# A nanobody against CsgE, edit by edit

The surface this nanobody covers on its target, the curli assembly and transport component CsgE, is made of two helical stretches and a short loop. It mixes hydrophobic side chains with acidic ones and with exposed backbone.

The target sequence: MLDRTVTRFGKDFVFYYSGYWRDIPATDNITVVIYEQVYPQAGTVLWVEMNDRRIYQTYFGRRYNDVKETAEQAVLQSLTELARIQADRILGEPTEELF

The starting nanobody: QVQLVESGGGLVQAGGSLTLSCVASGRTSSIYVVGWFRQAPGKEREFVAAIIRVAGYTNYADSVKGRFTISRDDAKNTVYLQMNSLKPEETAVYYCAAKKSILRYLNPESYDYWGQGTQVTVSS

Predicted structure:
Amino acid sequence: MLDRTVTRFGKDFVFYYSGYWRDIPATDNITVVIYEQVYPQAGTVLWVEMNDRRIYQTYFGRRYNDVKETAEQAVLQSLTELARIQADRILGEPTEELF
Amino acid sequence: QVQLVESGGGLVQAGGSLTLSCVASGRTSSIYVVGWFRQAPGKEREFVAAIIRVAGYTNYADSVKGRFTISRDDAKNTVYLQMNSLKPEETAVYYCAAKKSILRYLNPESYDYWGQGTQVTVSS
């Protein structure tokens, strides 16, 4: 997992996300990257990519969300994507490029 | 509150099969994880299998992979543990447990709700 965050919220997000993700099996071929983009006076966009696919995004700036709850939601979305990747691997031919 | 009731335990010969059921009632919409744990006499409660509500994602202890299958029937609020090729060392009380978070779901101490347990005895 790669941490590309720059804010305190981002560092805390990575800390909680990593804790949740640690207990998920069969992730050896999955690359997770957590990004932030700070927009002055508009807030920050944080997003999670799995194998170069953006699977989760959140905004924070005017209201500080519970970072722990936010990280859990991101991991739940990551599990949905992991299930899709595992299904494609078991069936052989990946289906994601058909869109 | 959530109540959990296990059933399906009993005596089986080694190499045999059993299906355990865990019926959930109450405020079940807040439950993200249902896990099965077991405790043999004189040992600590250990993780067997879990199913996460999101995408039906499952995890198994290494000792049971390929022999046990956890599944869910949402219409019945029931989680099943299919146990095949049972070994005598798997004799234990099996517990169903549920929690509102995926955090540390391999750890029995993190679970909020527990059933009463069902005895599984595997004879040689």
């Amino acid at each position: 997992m790669l941490d590309r965050t720059v804010t305190r919220f981002g560092k805390d997000f990575v800390f909680y996300y990593s804790g949740y993700w640690r207990d998920i099996p069969a992730t050896d071929n999955i690359t997770v990257v957590i990004y932030e983009q700070v927009y002055p006076q508009a807030g920050t966009v944080l997003w999670v990519e799995m194998n170069d696919r953006r699977i989760y995004q959140t905004y924070f700036g005017r209201r500080y969300n519970d970072v722990k709850e936010t990280a859990e939601q991101a991991v739940l979305q990551s599990l949905t994507e992991l299930a899709r990747i595992q299904a494609d691997r078991i069936l052989g031919e990946p289906t994601e490029e058909l869109f | 509150q959530v109540q959990l009731v296990e059933s399906g335990g009993g005596l089986v010969q080694a190499g045999g099969s059993l299906t355990l059921s865990c019926v959930a009632s109450g405020r079940t919409s807040s439950i993200y994880v249902v896990g099965w744990f077991r405790q043999a006499p004189g040992k600590e409660r250990e993780f067997v299998a879990a199913i996460i509500r999101v995408a039906g994602y499952t995890n198994y202890a290494d000792s049971v992979k390929g022999r046990f299958t956890i599944s869910r029937d949402d219409a019945k609020n029931t989680v099943y543990l299919q146990m095949n090729s049972l070994k005598p060392e798997e004799t234990a009380v099996y517990y169903c447990a549920a929690k509102k978070s995926i955090l540390r779901y391999l750890n029995p101490e993190s679970y909020d709700y527990w059933g009463q347990g069902t005895q599984v005895t595997v004879s040689s």

Residues are numbered sequentially along each chain, without an antibody numbering scheme. Every structure and every effect on binding here is a computed judgment of a predicted interface, and none is measured.

At the start, the binder's Tyr32 in CDR1 and Val54 in CDR2 rest on target Leu76. The binder's Ile52, Tyr57 and Asn59, also in CDR2, together cover target Ile24, Pro25, Leu79 and Leu82, while CDR3 meets target Tyr20, Asp23, Glu72, Val75 and Leu76. Each design makes one edit to the best design so far, which we call the reference.

## p.Leu106Val

Is the p.Leu106Val design a poorer binder than the reference? Yes, it is predicted to be poorer. In the reference, Leu106 of CDR3 lies against target Asp23, but with valine the binder cannot be placed with confidence. A shorter side chain that branches near the backbone may fit this spot less well. Leucine stays.

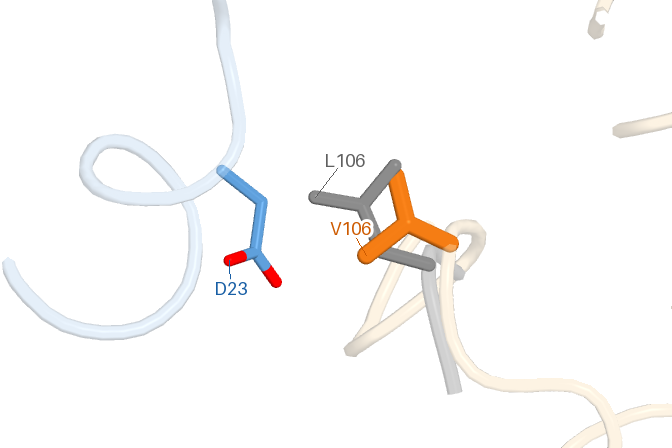
The p.Leu106Val edit beside target Asp23, with the old side chain in gray, the new one in orange and the target in blue. Here and below, any dashes link polar atoms that lie close in one sampled model; the description keeps to bonds found in a majority of the models.

## p.Tyr32Lys

Does p.Tyr32Lys weaken binding? No, it strengthens predicted binding. Tyrosine at this CDR1 position touches target Leu76, and lysine keeps that contact while also reaching target Glu72. Its hydrocarbon stem probably suits the leucine, and its positive tip the acidic neighbor. This design becomes the reference.

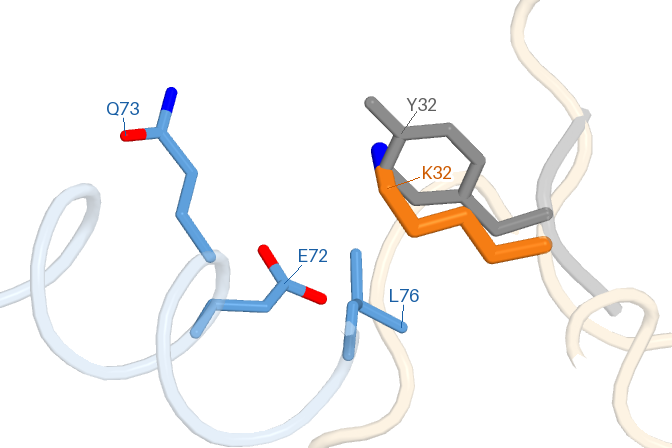
The p.Tyr32Lys edit with target Glu72, Gln73 and Leu76.

## p.Ser101Tyr

With p.Ser101Tyr, does the binder become less sticky toward the target? Yes, far less sticky in the prediction. Ser101 of CDR3 hydrogen-bonds to target Glu72, whereas the tyrosine design has no reliable bound arrangement. Both residues carry a hydroxyl, but tyrosine holds it much farther out, probably too far for the same bond. We keep serine.

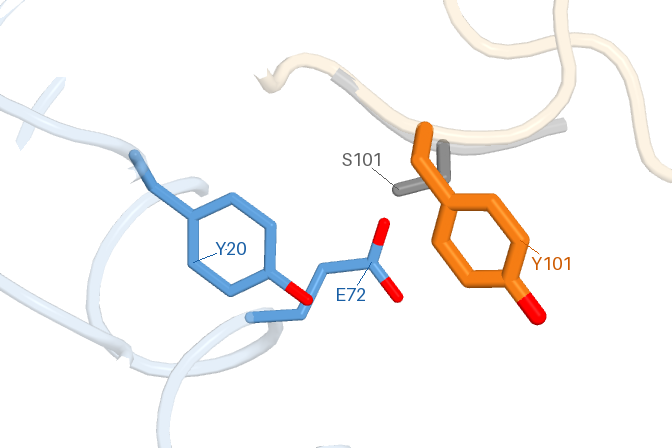
The p.Ser101Tyr edit with target Tyr20 and Glu72.

## p.Asn59Tyr

Up, down or flat: where does p.Asn59Tyr send binding? Down, and the computed drop is large. Asn59 of CDR2 only grazes target Asp23 in this reference, yet tyrosine leaves the binder's placement uncertain. So light a contact explains little, although the site may lack room for a ring. The edit is discarded.

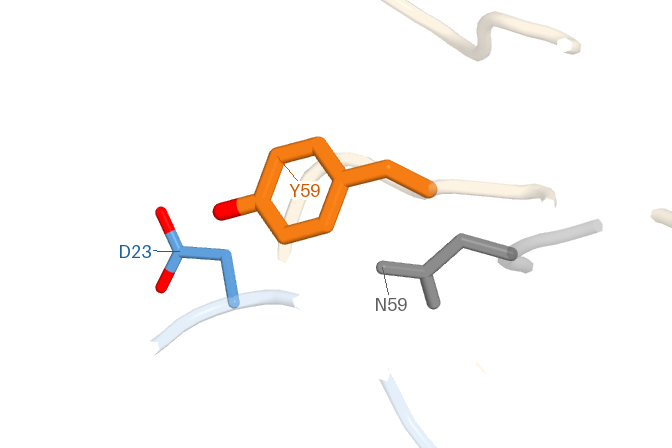
The p.Asn59Tyr edit beside target Asp23.

## p.Arg53Leu

Does the p.Arg53Leu design retain less affinity than the reference? Yes, it is expected to retain less. Arg53 of CDR2 has no consistent contact with the target, and the leucine design yields no trustworthy complex. The contacts do not explain this loss, and arginine stays.

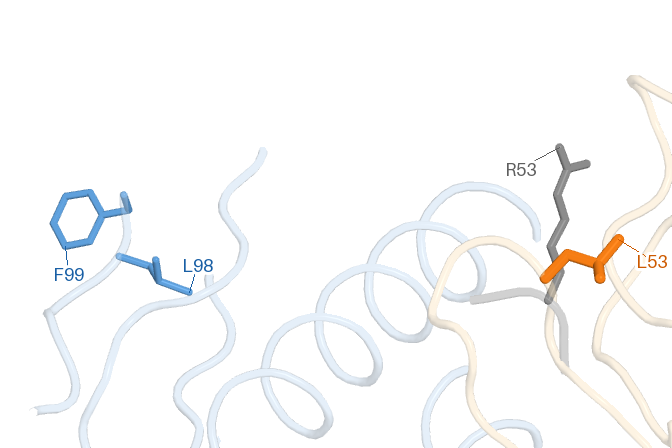
The p.Arg53Leu edit with target Leu98 and Phe99.

## p.Leu106Phe

Does p.Leu106Phe make a poorer binder than the reference? Yes, a far poorer one by prediction. The binder's Leu106 rests on target Asp23, and with phenylalanine no dependable binding geometry emerges. Since a smaller and a larger hydrophobic residue both lose ground, leucine's shape seems to matter, and we keep it.

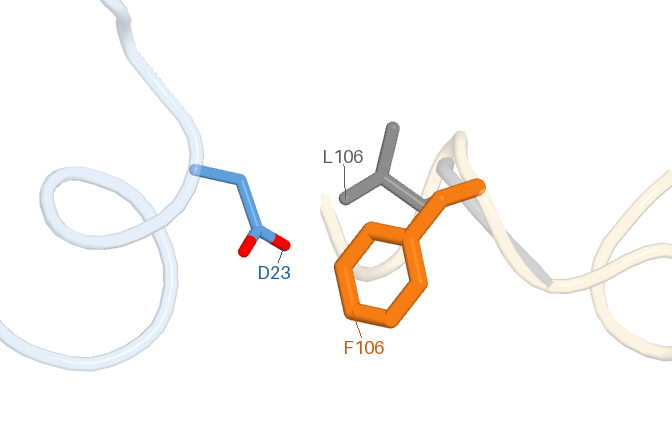
The p.Leu106Phe design laid onto the reference's pose, beside target Asp23.

## p.Tyr57Ile

Is binding weakened by p.Tyr57Ile? No, modelled binding is stronger. Tyr57 of CDR2 lies on target Leu79 and Leu82 in the reference. Isoleucine keeps Leu79 and trades Leu82 for Pro25, while the binder's Asn59 gains a hydrogen bond to the backbone of target Asp23. The more compact side chain may let CDR2 settle against the target's loop. The new reference carries Lys32 and Ile57.

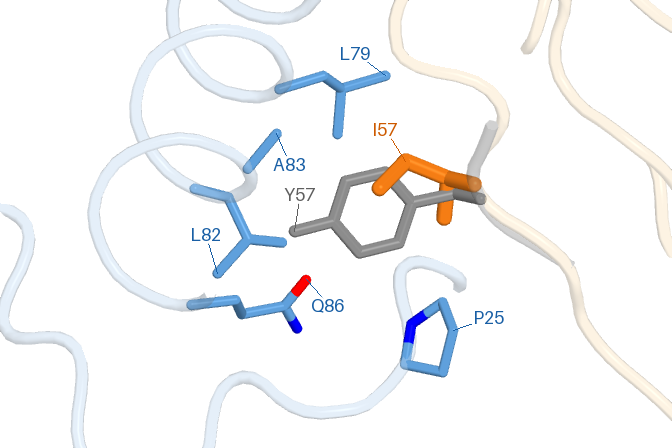
The p.Tyr57Ile edit with target Pro25, Leu79, Leu82, Ala83 and Gln86.

## p.Ser101Trp

Does p.Ser101Trp leave the binder less sticky? Yes, it is predicted to be less sticky. Tryptophan spreads over target Lys68, Glu69 and Glu72, but serine's hydrogen bond to Glu72 is gone, and the binder's Lys32 loses touch with that glutamate too. Broader coverage apparently fails to repay those specific interactions. Serine remains.

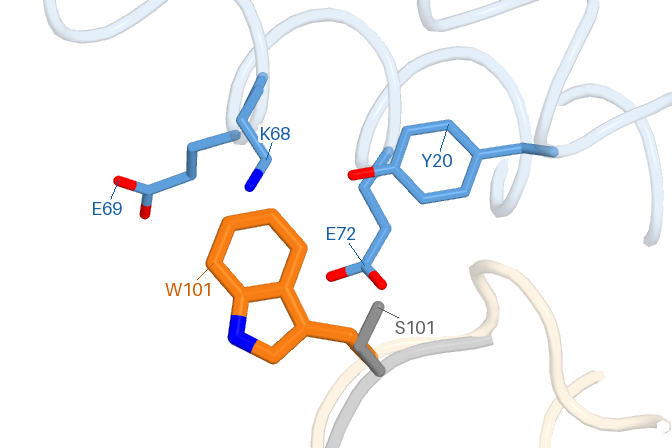
The p.Ser101Trp edit with target Tyr20, Lys68, Glu69 and Glu72.

## p.Ile57Gly

Does binding go up, go down or stay flat with p.Ile57Gly? Sharply down, according to the prediction. The binder's Ile57 bridges target Pro25 and Leu79, and with glycine the complex is no longer well defined. Removing the side chain probably empties a hydrophobic space and may also loosen the backbone. The reference is unchanged.

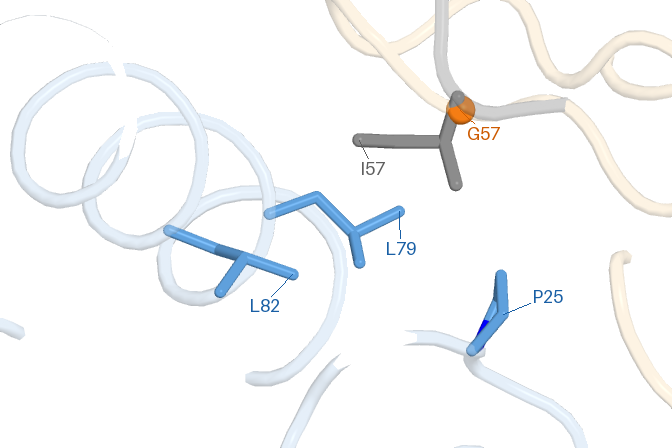
The p.Ile57Gly design laid onto the reference's pose, with target Pro25, Leu79 and Leu82.

## p.Lys100Arg

Does the p.Lys100Arg design hold less affinity than the reference? No, its predicted affinity is about the same. Either residue at this CDR3 position only brushes target Glu72, and the charge is conserved. Elsewhere, binder Lys32 loses contact with target Glu72 and binder Ile57 with target Leu79, at no evident cost. With nothing gained, lysine stays.

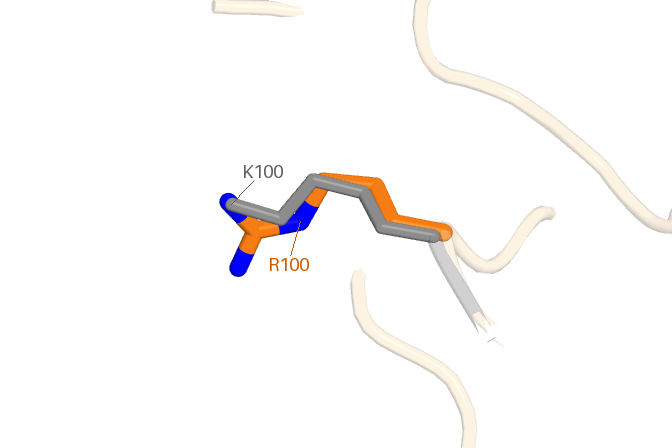
The p.Lys100Arg edit, with no target residue close enough to be drawn.

## p.Lys100Tyr

Is the p.Lys100Tyr design a poorer binder? No, it is modelled as roughly equivalent. Tyrosine, like lysine, hardly reaches target Glu72. Binder Val54 picks up target Leu79, and binder Arg104 is no longer close to the like charge of target Arg22, yet no net benefit appears. Position 100 seems peripheral enough to tolerate losing its charge. The reference stands.

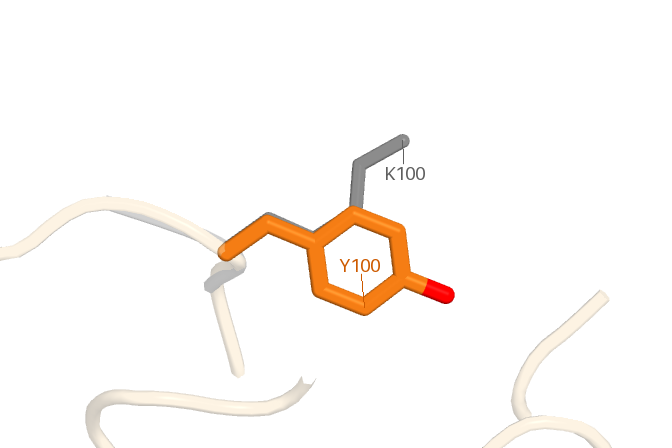
The p.Lys100Tyr edit, with no target residue near enough to show.

## p.Ile57Leu

Does p.Ile57Leu weaken binding? Yes, in the prediction it does. Leucine keeps target Pro25 and adds Ile24 and Leu82, but gives up isoleucine's contact with Leu79. The two side chains are isomers, so the difference probably lies in how their branching fits between the target's loop and helix. We keep isoleucine.

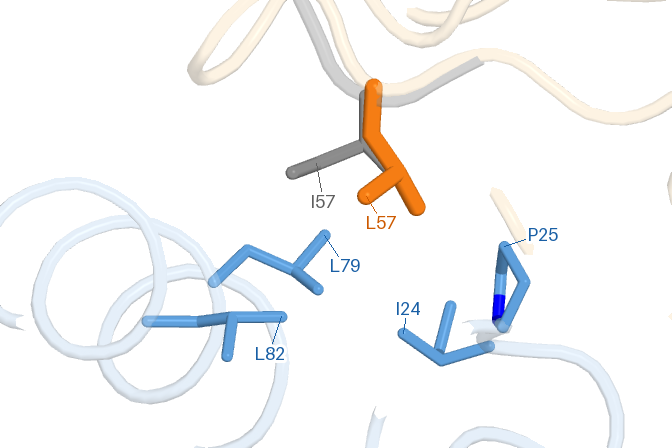
The p.Ile57Leu edit with target Ile24, Pro25, Leu79 and Leu82.

## p.Leu103Trp

With p.Leu103Trp, does the binder become less sticky? No, it is predicted to become far stickier. Leu103 of CDR3 touches target Gly19 and Tyr20. Tryptophan keeps both and extends to Tyr16 and Lys68, although binder Ile102 lets go of target Val75. The broad indole plausibly suits a surface where glycine leaves room and tyrosine rings and a lysine stem offer packing. Trp103 joins Lys32 and Ile57 in the reference.

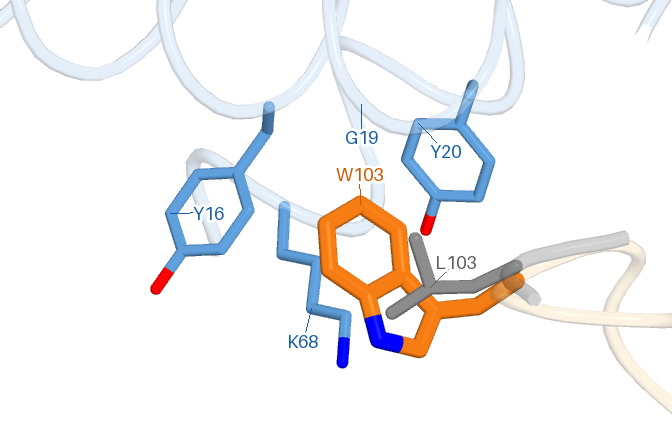
The p.Leu103Trp edit with target Tyr16, Gly19, Tyr20 and Lys68.

## p.Ile102Tyr

Up, down or flat: what does p.Ile102Tyr do to binding? Predicted binding goes far down. Ile102 of CDR3 nestles against target Tyr20, Glu72 and Leu76, and its backbone hydrogen-bonds to Glu72. Tyrosine exchanges all of that for target Leu79. Binder Lys32 also loses target Glu72 and Leu76, and binder Ile52 loses target Leu79, which suggests that the ring displaces its neighbors from the helix. Isoleucine stays.

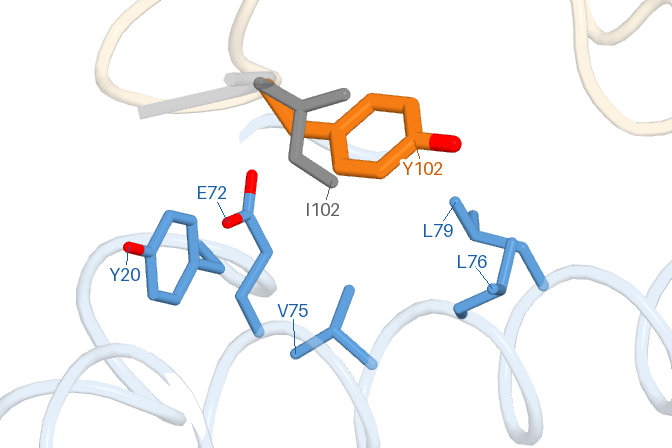
The p.Ile102Tyr edit with target Tyr20, Glu72, Val75, Leu76 and Leu79.

## p.Asn59Phe

Does the p.Asn59Phe design retain less affinity than the reference? Yes, it is expected to retain far less. The binder's Asn59 now bonds to the backbone of target Asp23 and leans on Pro25, while phenylalanine gives no convincing placement. Tyrosine also does badly here, against a reference without that bond, so aromatic bulk is the likelier shared problem. Asparagine remains.

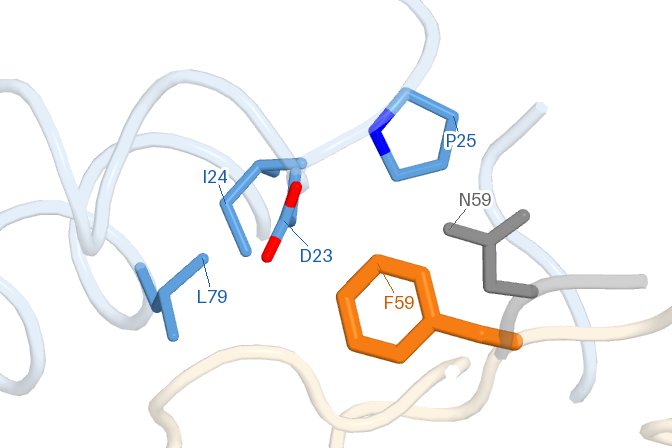
The p.Asn59Phe edit with target Asp23, Ile24, Pro25 and Leu79.

## p.Tyr105Arg

Is the p.Tyr105Arg design a poorer binder than the reference? Yes, it is computed to be much poorer. Like tyrosine, arginine at this CDR3 position touches target Asp23 and bonds to its backbone, so the local contacts do not explain the loss. Farther off, binder Ile57 swaps target Leu79 for Ile24, binder Asn59 loses target Pro25, and binder Ile102 regains target Val75. The binder may be sitting differently, and the edit is dropped.

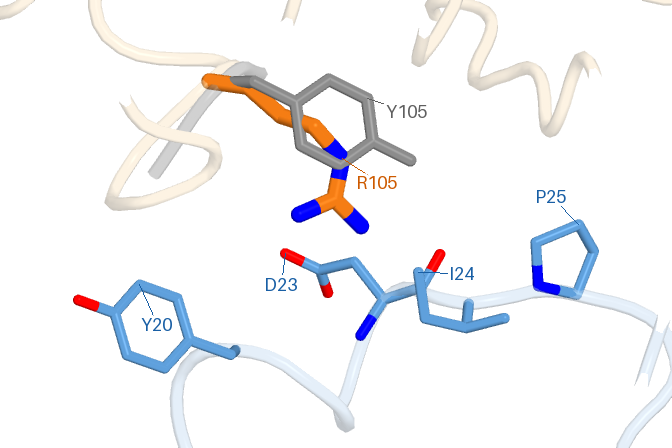
The p.Tyr105Arg edit with target Tyr20, Asp23, Ile24 and Pro25.

## p.Arg104Ile

Does p.Arg104Ile weaken binding? Yes, it greatly weakens predicted binding. Arg104 of CDR3 hydrogen-bonds to the backbone of target Gly19 despite lying near the positive charge of target Arg22. Isoleucine merely skims target Asp23, while binder Ile102 recovers target Val75. The lost bond appears to outweigh any relief from repulsion, so arginine stays.

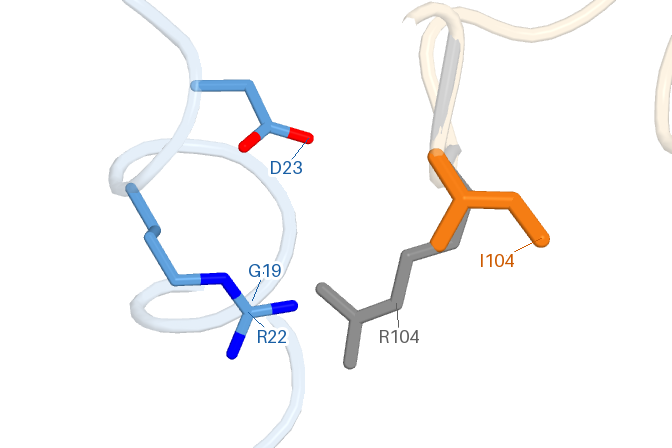
The p.Arg104Ile edit with target Gly19, Arg22 and Asp23.

## p.Ser101Ala

Is binding up, down or flat with p.Ser101Ala? Down, by a wide predicted margin. Alanine cannot make serine's side-chain hydrogen bond and scarcely meets target Glu72. Binder Ile102 regains target Val75 without making up the difference. Because small and large replacements alike lose ground, the well-placed hydroxyl is probably what counts, and serine stays.

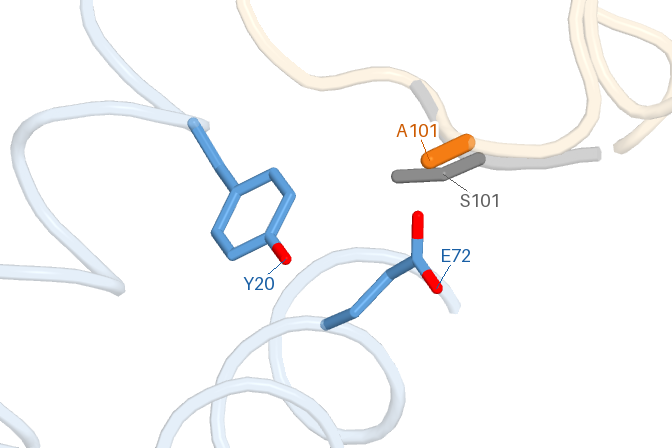
The p.Ser101Ala edit with target Tyr20 and Glu72.

## The design with p.Tyr32Lys, p.Tyr57Ile and p.Leu103Trp

The best design carries these three edits. Its interface is modelled with confidence, and it is predicted to bind far better than the starting nanobody.

Its sequence: QVQLVESGGGLVQAGGSLTLSCVASGRTSSIKVVGWFRQAPGKEREFVAAIIRVAGITNYADSVKGRFTISRDDAKNTVYLQMNSLKPEETAVYYCAAKKSIWRYLNPESYDYWGQGTQVTVSS

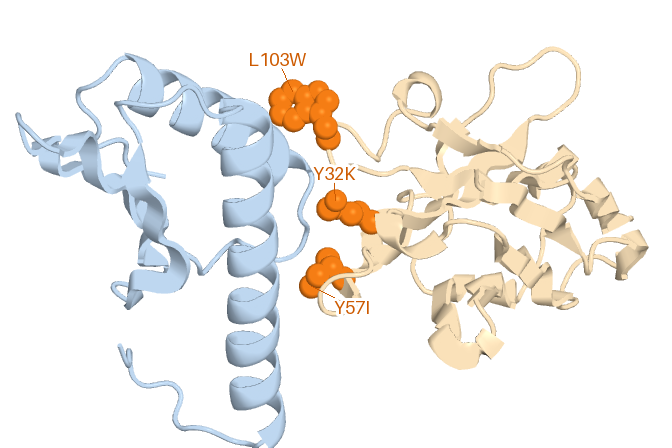
The whole final complex, with the target in pale blue, the binder in pale orange and the side chains that differ from the start as orange spheres.

What, then, does CsgE want from a binder? Along the helix bearing target Glu72 and Leu76, the predictions favor a small hydrogen-bonding serine at binder position 101, a branched isoleucine at 102 and a long, positive lysine at 32. The binder's Ile52 and Val54 add hydrophobic contacts to that helix, though neither is tested by an edit. Over target Tyr16, Gly19, Tyr20 and Lys68, a broad tryptophan at binder position 103 gives the largest predicted gain.

Toward the target's loop, the predictions favor isoleucine at binder position 57, spanning target Pro25 and Leu79. They also favor keeping the binder's Asn59, Arg104 and Tyr105, which hydrogen-bond to the target's backbone, and Leu106 against target Asp23. Binder position 100 accepts arginine or tyrosine, whereas Arg53 does better than leucine for reasons the contacts do not reveal.

On the binder, the predictions argue against aromatic rings at 59, 101, 102 and 106, against trimming 57 to glycine, 101 to alanine or 106 to valine, and against changing 104 or 105 on the basis of charge alone. Even leucine for isoleucine at 57 has a predicted cost, so a side chain needs the shape of its site as well as the chemistry.